# A helical minibinder against a nickel transporter

The binder covers a surface of strands, loops and a short helical turn on a nickel transporter from Candidatus Pelagibacteraceae. Tyrosine, proline and leucine side chains offer nonpolar contact there, among several acidic groups.

Target sequence, possibly one domain of the protein: MRICLAVIVYFLINSNSLNAHELWLEADQYKLKSGEKLIANIKVGQNLVGESYPYLSQETERLFLVSKKGFKKLNQIDGDYPAIQQTVNYSGIQYLYYQSNKEFLKYQDYKTFIEFTDEYDLNYDLKNKNIPNEIYQRFSKIIFNGEPNSFFKTKQNLEFEIVNQNDPYQNNISEIKIFLKKKPFIDKKIIVFFKNENGFERKIYQTDTNGFVKIDSSKKGLYLISAVDLETLNLIDQIKYKADYYSRWASLTFRKN

Starting binder, 81 residues: MSEEEEEEEREEISRELEALAEEIREAKHRHPGDREIIVEAVKILWSAKKGLFEPPQAVDFDALYEQIEEIRELLRELRRR

Backbone model:
């Protein structure tokens, strides 16, 4: 029986619960061999402390695995817990992708919205003085370790995606390029959350004029790379979604042992 | 309610929701023909977890306890089948 003590331990970051909440995928093991079972949770929370959600198809737009062997759509059953369970047939580097549906959020005050936008240095239009409504969507992935010399760069598979340019398992510096709508995600704040048995760290980076950033990934432990985009909706989309803003949340998880 | 007391209550409810997730998973296996009840229980669980961990406002503990009881009623219905 496995007990995830990290989920049980209070990591007491000041829980003024109005800050941004990340969604990430978290696996029980990060190196996989053919015939082994990939087991992953859909986690939502702050600072790498969060809740696991069971699989629910109405919340899931896409769920798939990418390797050198190609694309594999995953078909989970509502109520699966952990949400993602798949026997793999490949021993090299491979990638798990999750895309949520769009969700609606009604803010109760402007302060909450401003705190969120400040946390990620988001640009937006404040023409509307009303307390905002927002739609949001999550785009998450894991890179799993595998046999030596199996690293490959994926093409962009999600609308908002963090893409490793090198193998994070073989390098102390992870080279990352981030894409939004097939374009580089330029001059944007990125937050990297890190956790191991010794504690928790949060480091802030910024993508360059080509959408690249170099992340210190030298320590053993769990890494979560997080990026957020906020779009001020035009009038047509405001009517369609009954919302003022559309936020997109990208995450990438890997664990070094 | 103090910050410490609120955090303790959130943790207690979190453990309860995790236990319910496991009970729903087990019920799904024992009752493979009762997909609609399982889906409803999962939807309520998702809503409860969102209300605990992604609230746009202060956590509504009364609503969470009500959602927990709703899930328990669905699981009791399954056991009667």
């Amino acid at each position: 029986m496995r007990i995830c003590l990290a989920v049980i331990v209070y990591f007491l970051i000041n829980s003024n619960s109005l800050n941004a909440h990340e969604l990430w995928l978290e696996a029980d093991q990060y190196k996989l061999k053919s015939g082994e079972k990939l087991i992953a949770n859909i986690k939502v929370g702050q600072n790498l402390v969060g809740e696991s959600y069971p699989y629910l198809s109405q919340e899931t737009e896409r769920l798939f695995l990418v390797s050198k062997k190609g694309f594999k759509k995953l078909n989970q059953i509502d109520g699966d817990y952990p949400a993602i369970q798949q026997t793999v047939n490949y021993s090299g580097i491979q990638y798990l992708y999750y895309q949520s549906n769009k969700e609606f959020l009604k803010y109760q005050d402007y302060k909450t919205f401003i705190e969120f936008t400040d946390e990620y240095d988001l640009n937006y239009d404040l023409k509307n003085k009303n307390i905002p409504n927002e739609i949001y969507q999550r785009f998450s992935k894991i890179i799993f370790n595998g046999e030596p010399n199996s690293f490959f760069k994926t093409k962009q598979n999600l609308e908002f995606e963090i893409v490793n340019q090198n193998d994070p398992y073989q390098n102390n510096i992870s080279e990352i390029k981030i894409f939004l709508k097939k374009k580089p995600f330029i001059d944007k704040k990125i937050i990297v959350f890190f956790k191991n048995e010794n504690g928790f760290e949060r480091k802030i980076y910024q993508t360059d004029t080509n959408g690249f950033v170099k992340i210190d990934s030298s320590k053993k432990g769990l890494y979560l790379i997080s990026a957020v985009d906020l779009e001020t909706l035009n009038l047509i989309d405001q009517i369609k979604y009954k919302a003022d803003y559309y936020s997109r949340w990208a995450s990438l998880t890997f664990r070094k042992n | 309610m103090s910050e410490e007391e609120e955090e303790e209550e959130r943790e207690e409810i979190s453990r309860e929701l995790e236990a319910l997730a496991e009970e729903i998973r087990e019920a799904k296996h024992r009752h493979p023909g009762d997909r609609e009840i399982i889906v409803e229980a999962v939807k309520i669980l998702w809503s409860a977890k969102k209300g605990l961990f992604e609230p746009p406002q202060a956590v509504d503990f009364d609503a969470l306890y009500e959602q927990i009881e709703e899930i328990r009623e669905l699981l009791r219905e399954l056991r009667r089948r």

Helix 1 of the binder runs past target E51, Y81 and D80, while helix 2 lies across the target segment from E51 to E59. All structures and binding effects described here are computed, not measured. Each candidate carries one replacement in the binder and is compared with the template, the best design up to that point.

## Contacts with target E51, P54 and Y81

S14D replaces a helix 1 serine that hydrogen-bonds to target E51. The mutant should bind far less avidly than the template. The binder adopts a different pose, in which D14 hydrogen-bonds to target Y81 but lies close to the like charge of E51. Exchanging a hydrogen bond for repulsion between carboxylates probably accounts for the loss.

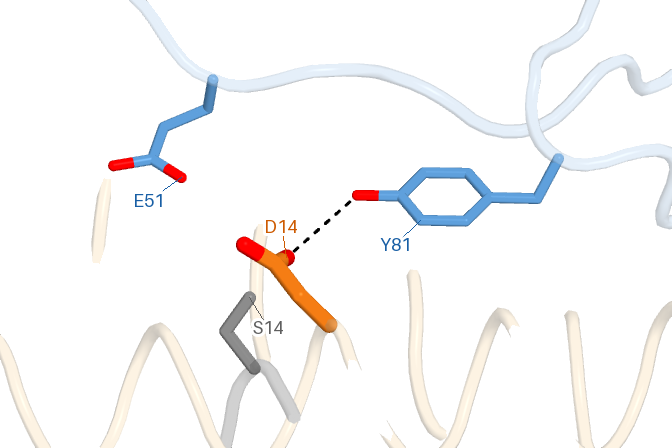
S14D near target E51 and Y81, with the old binder laid onto the new pose; in the close-ups, old side chains are gray, new ones orange and target residues blue. These views use one predicted model apiece and draw its polar contacts as dashes; the text counts only contacts that most of the models share.

V42A shortens a helix 2 valine that rests against target P54 and L56. In silico, this looks like a large downgrade. Alanine only grazes those residues and target G79. Binder W46 also loses its hydrogen bond to the P54 backbone, and binder K50 its salt bridge with target E59. The valine methyl groups appear to fill space that alanine cannot reach.

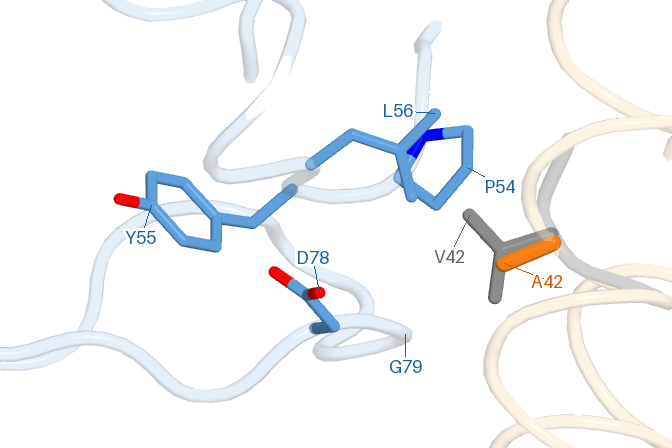
V42A with target P54, Y55, L56, D78 and G79.

E22Q removes the charge from a helix 1 glutamate lying against target Y81. The modeled interface binds about as well as before, so the starting design remains the template. Glutamine keeps the Y81 contact, although the backbone hydrogen bond from binder K50 to target Y53 disappears. The similar shapes of the two side chains seem to matter more here than their charge.

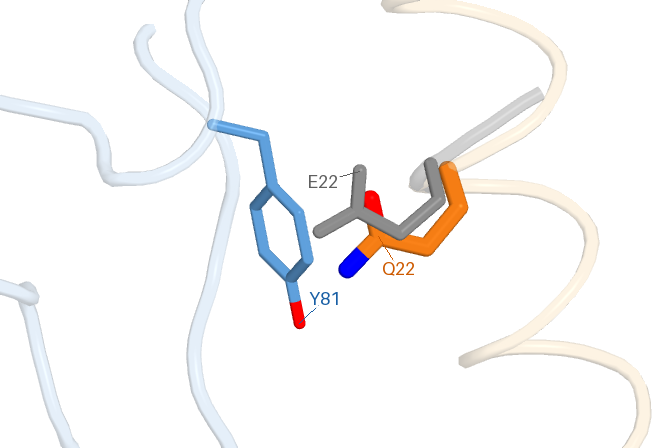
E22Q beside target Y81.

## Helix 2 beside target L56 and D78

V39K replaces a valine in contact with target D78. Predicted affinity goes up, and this candidate becomes the template. Lysine still lies against D78, and binder K28 gains contact with target I77. A polar side chain plausibly suits this acidic neighbor better than valine does, but no salt bridge to D78 appears, so charge pairing is not an established cause.

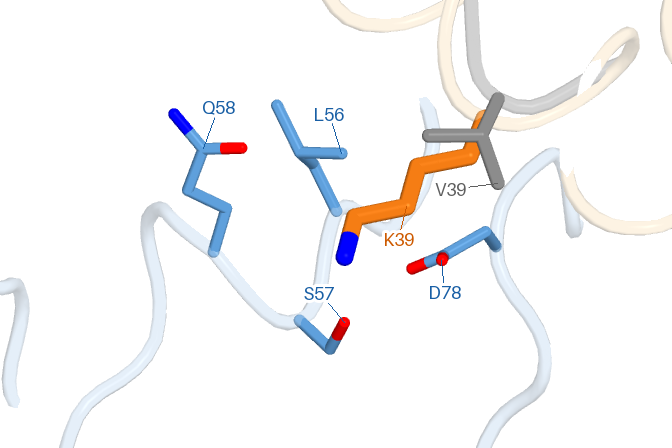
V39K with target L56, S57, Q58 and D78.

W46Y replaces a tryptophan that contacts target Y53, P54, L56 and E59 and hydrogen-bonds to the P54 backbone. When it is modeled, the complex is essentially unaffected, and the template keeps tryptophan. Tyrosine touches the same residues without the hydrogen bond. Binder K43 loses its hydrogen bond to target Q58 and K50 its bridge to target E59, while binder V42 and K50 gain contact with target G79 and Y53, respectively. The smaller ring apparently covers the patch adequately.

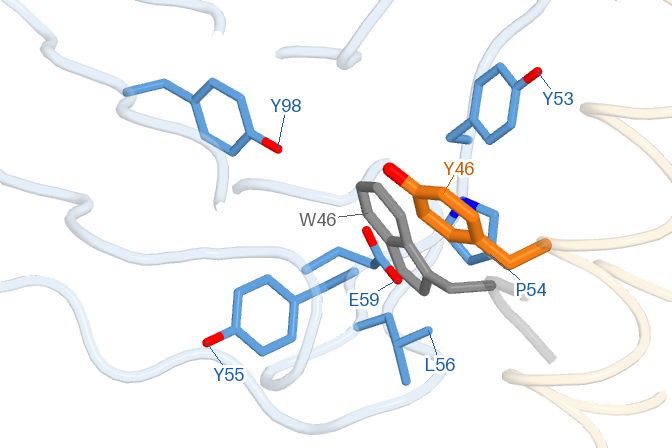
W46Y with target Y53, P54, Y55, L56, E59 and Y98.

K39N exchanges the newly introduced lysine, which lies against target D78, for a neutral amide. The mutant should bind much as the template does, and lysine stays. Asparagine hydrogen-bonds to target Q58 and D78, while binder K43 loses its hold on Q58. That the two residues perform alike suggests that position 39 benefits from polarity without needing a positive charge.

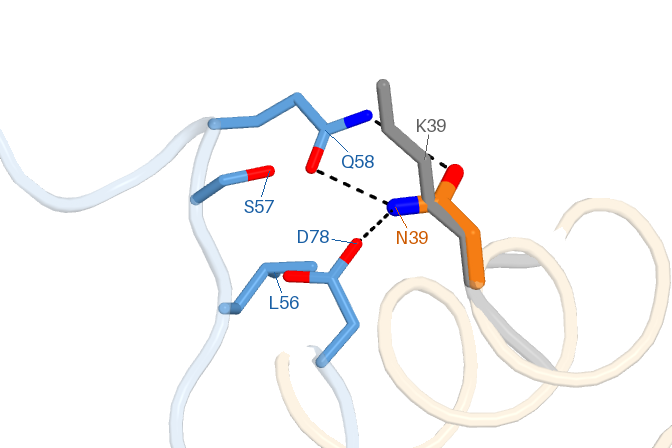
K39N with target L56, S57, Q58 and D78.

I38K replaces an isoleucine that makes only marginal contact with target D78 and G79. The computed result is a downgrade. Lysine merely brushes D78 and forms no salt bridge. Binder K28 loses its close fit against target I77, G79 and D80, despite gains elsewhere that include a hydrogen bond from binder R25 to the target Y81 backbone. The isoleucine may act indirectly, helping to hold helix 1 in position against this target loop.

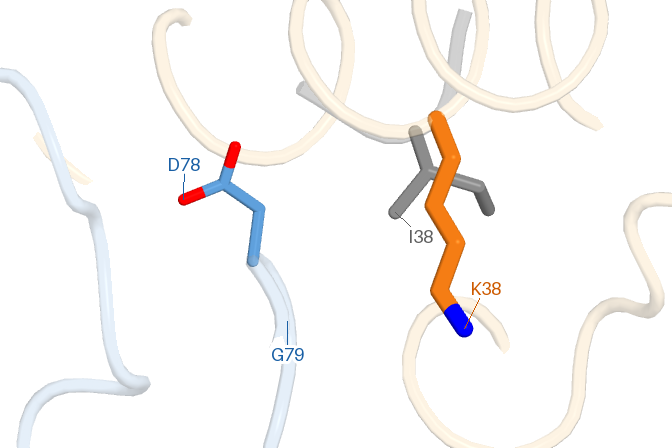
I38K near target D78 and G79.

V42A is now tested in the template containing K39, where the valine still rests against target P54 and L56. The modeled interface binds worse, though the loss is smaller than in the starting design. Alanine retains the L56 contact but gives up P54. Binder K50 gains contacts with target Y53 and Y136 while losing its bridge to E59, and binder K43 loses its hydrogen bond to target Q58. Losses in both backgrounds support a need for nonpolar bulk here.

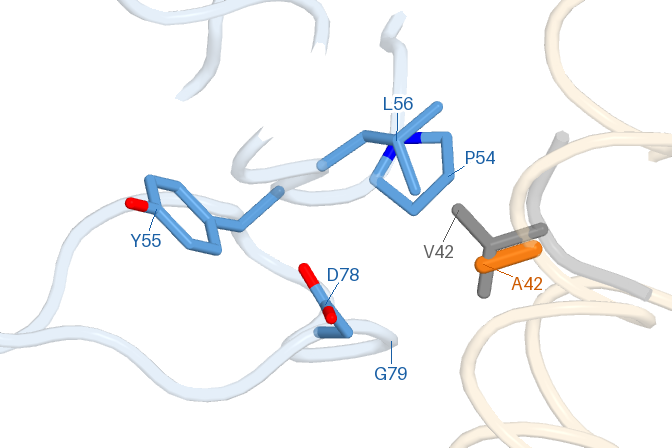
V42A in the K39 background, with target P54, Y55, L56, D78 and G79.

## The binder loop and the surface around target Y53

P56V replaces a proline in the loop after helix 2, where it touches target L105, Y107 and T112. Predicted affinity stays about the same, and the replacement is not carried forward. Valine keeps the L105 and Y107 contacts but not T112. Another small nonpolar side chain seems sufficient, without the rigidity of the proline ring.

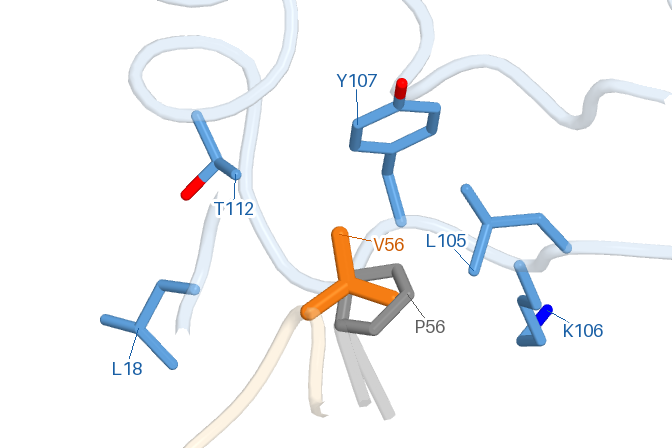
P56V with target L18, L105, K106, Y107 and T112.

W46R puts a charged side chain in place of the tryptophan spanning target Y53, P54, L56 and E59. In the model, the complex is about as stable as before, and the template is unchanged. Arginine keeps the hydrogen bond to the P54 backbone, lies along Y53 and L56, and forms a salt bridge with E59. That bridge may offset the looser fit against P54 and losses elsewhere, including the contact between binder K39 and target D78.

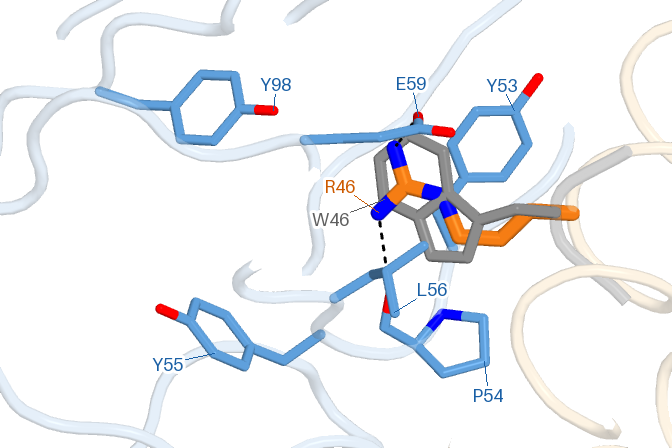
W46R with target Y53, P54, Y55, L56, E59 and Y98.

W46L replaces the same tryptophan, with its broad contact and its hydrogen bond to the target P54 backbone, by an aliphatic residue. This mutant should bind about as avidly as the template, which again keeps W46. Leucine touches target Y53, P54 and L56 but neither reaches E59 nor donates a hydrogen bond. Every residue tried here contacts Y53 and L56, suggesting that covering them matters more than aromaticity or any particular polar bond.

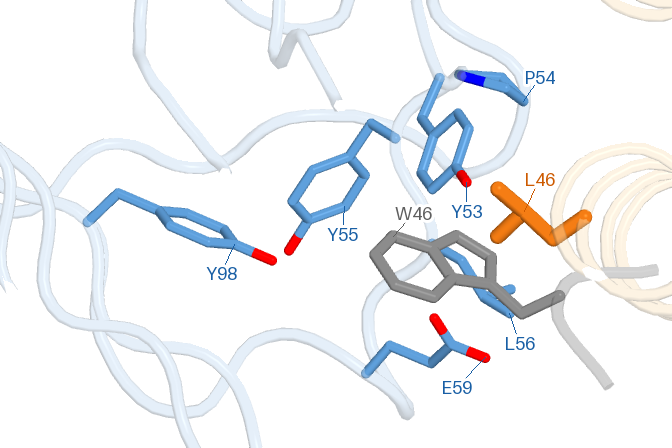
W46L with target Y53, P54, Y55, L56, E59 and Y98.

K50G removes a lysine that forms salt bridges with target E59 and E103 and hydrogen-bonds through its backbone to target Y53. In silico, the candidate looks like a downgrade. The pose shifts, glycine is left with only a faint Y53 contact, and binder E54 loses its contacts with target V44 and Y53. Both the missing salt bridges and the poor helix-forming tendency of glycine could contribute, and this replacement does not separate them.

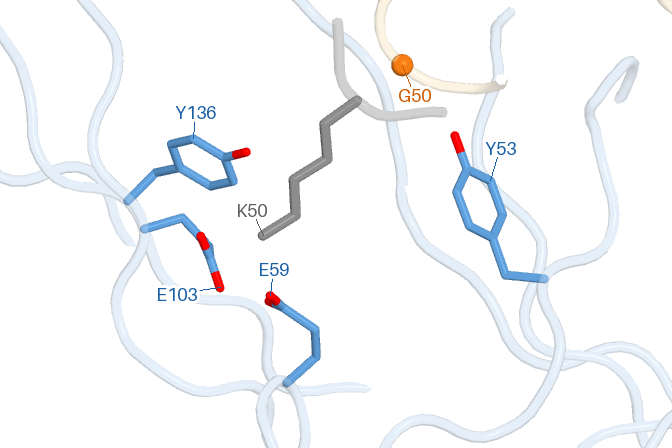
K50G with target Y53, E59, E103 and Y136.

F53Q replaces a phenylalanine at the end of helix 2 that lies against target E51 and hydrogen-bonds through its backbone to target H21. The modeled interface binds better, and this candidate, which retains K39, becomes the template. Glutamine keeps both contacts and adds hydrogen bonds to target Y53 and the target V44 backbone. Its amide probably satisfies polar groups that a phenyl ring cannot. The gain comes even though binder E54 loses contact with those same target residues and binder K50 loses its bridge to target E59.

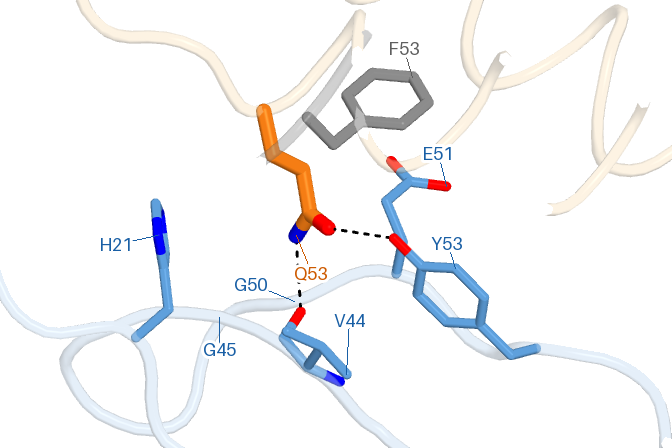
F53Q with target H21, V44, G45, G50, E51 and Y53.

## Nonpolar contacts with target Y81 and P54

A21G removes the methyl group of a helix 1 alanine that sits against target Y81. Predicted affinity is about the same, and the template keeps alanine. Glycine has little contact with the tyrosine. Binder E18, E22 and R25 also surround Y81, which may make the methyl group dispensable.

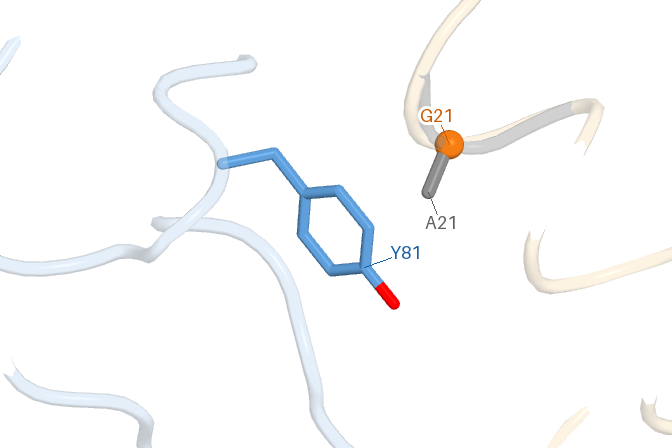
A21G beside target Y81.

L45F enlarges a helix 2 leucine that rests against target P54. When it is modeled, the complex is destabilized. Phenylalanine still touches P54, but binder S14 loses its hydrogen bond to target E51, binder E22 its contact with target Y81, and binder K49 its close fit against target S52. K49 moves against E51. The larger ring may nudge neighboring parts of both helices out of place.

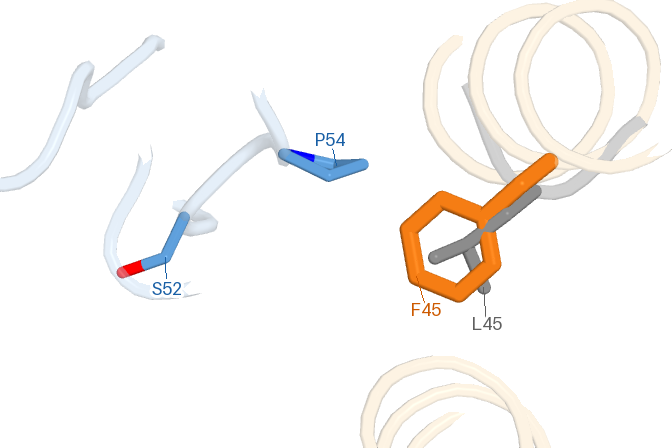
L45F with target S52 and P54.

## What the target asks of a binder

The best design carries V39K+F53Q. It is predicted to bind far better than the starting design, and its interface is modeled with confidence.

Final binder: MSEEEEEEEREEISRELEALAEEIREAKHRHPGDREIIKEAVKILWSAKKGLQEPPQAVDFDALYEQIEEIRELLRELRRR

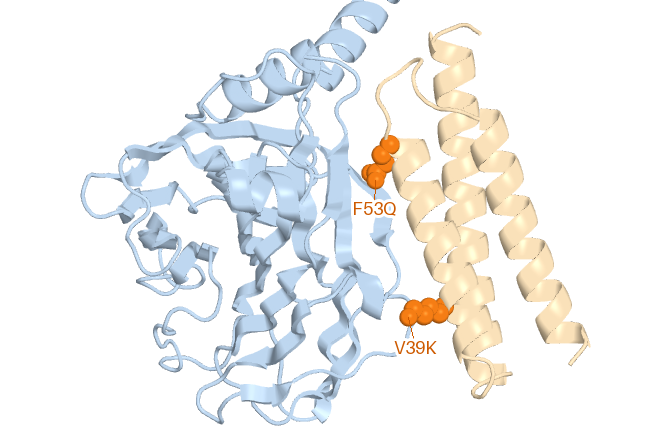
The whole final complex, with the target pale blue, the binder pale orange and the side chains that differ from the start shown as orange spheres.

The predictions favor a closely fitted nonpolar center on helix 2. Binder V42 and L45 cover target P54 and L56, and alanine at 42 or phenylalanine at 45 weakens predicted binding. Position 46 is more permissive: tryptophan, tyrosine, arginine and leucine all cover target Y53 and L56 with similar results. Isoleucine is preferred to lysine at 38 despite making little direct contact.

Around that center, the predictions favor polar side chains matched to the target: lysine or asparagine at 39 beside D78, glutamine at 53 to bond with Y53 and the V44 backbone, and lysine rather than glycine at 50 near E103. Binder K28 and K49 form salt bridges with target D80 and E51, although neither is tested by replacement. Binder positions 21, 22 and 56 tolerate the modest changes tried. Position 14 favors serine as a neutral partner for target E51, and placing an aspartate against that carboxylate is, along with trimming V42, the change the predictions most clearly advise against.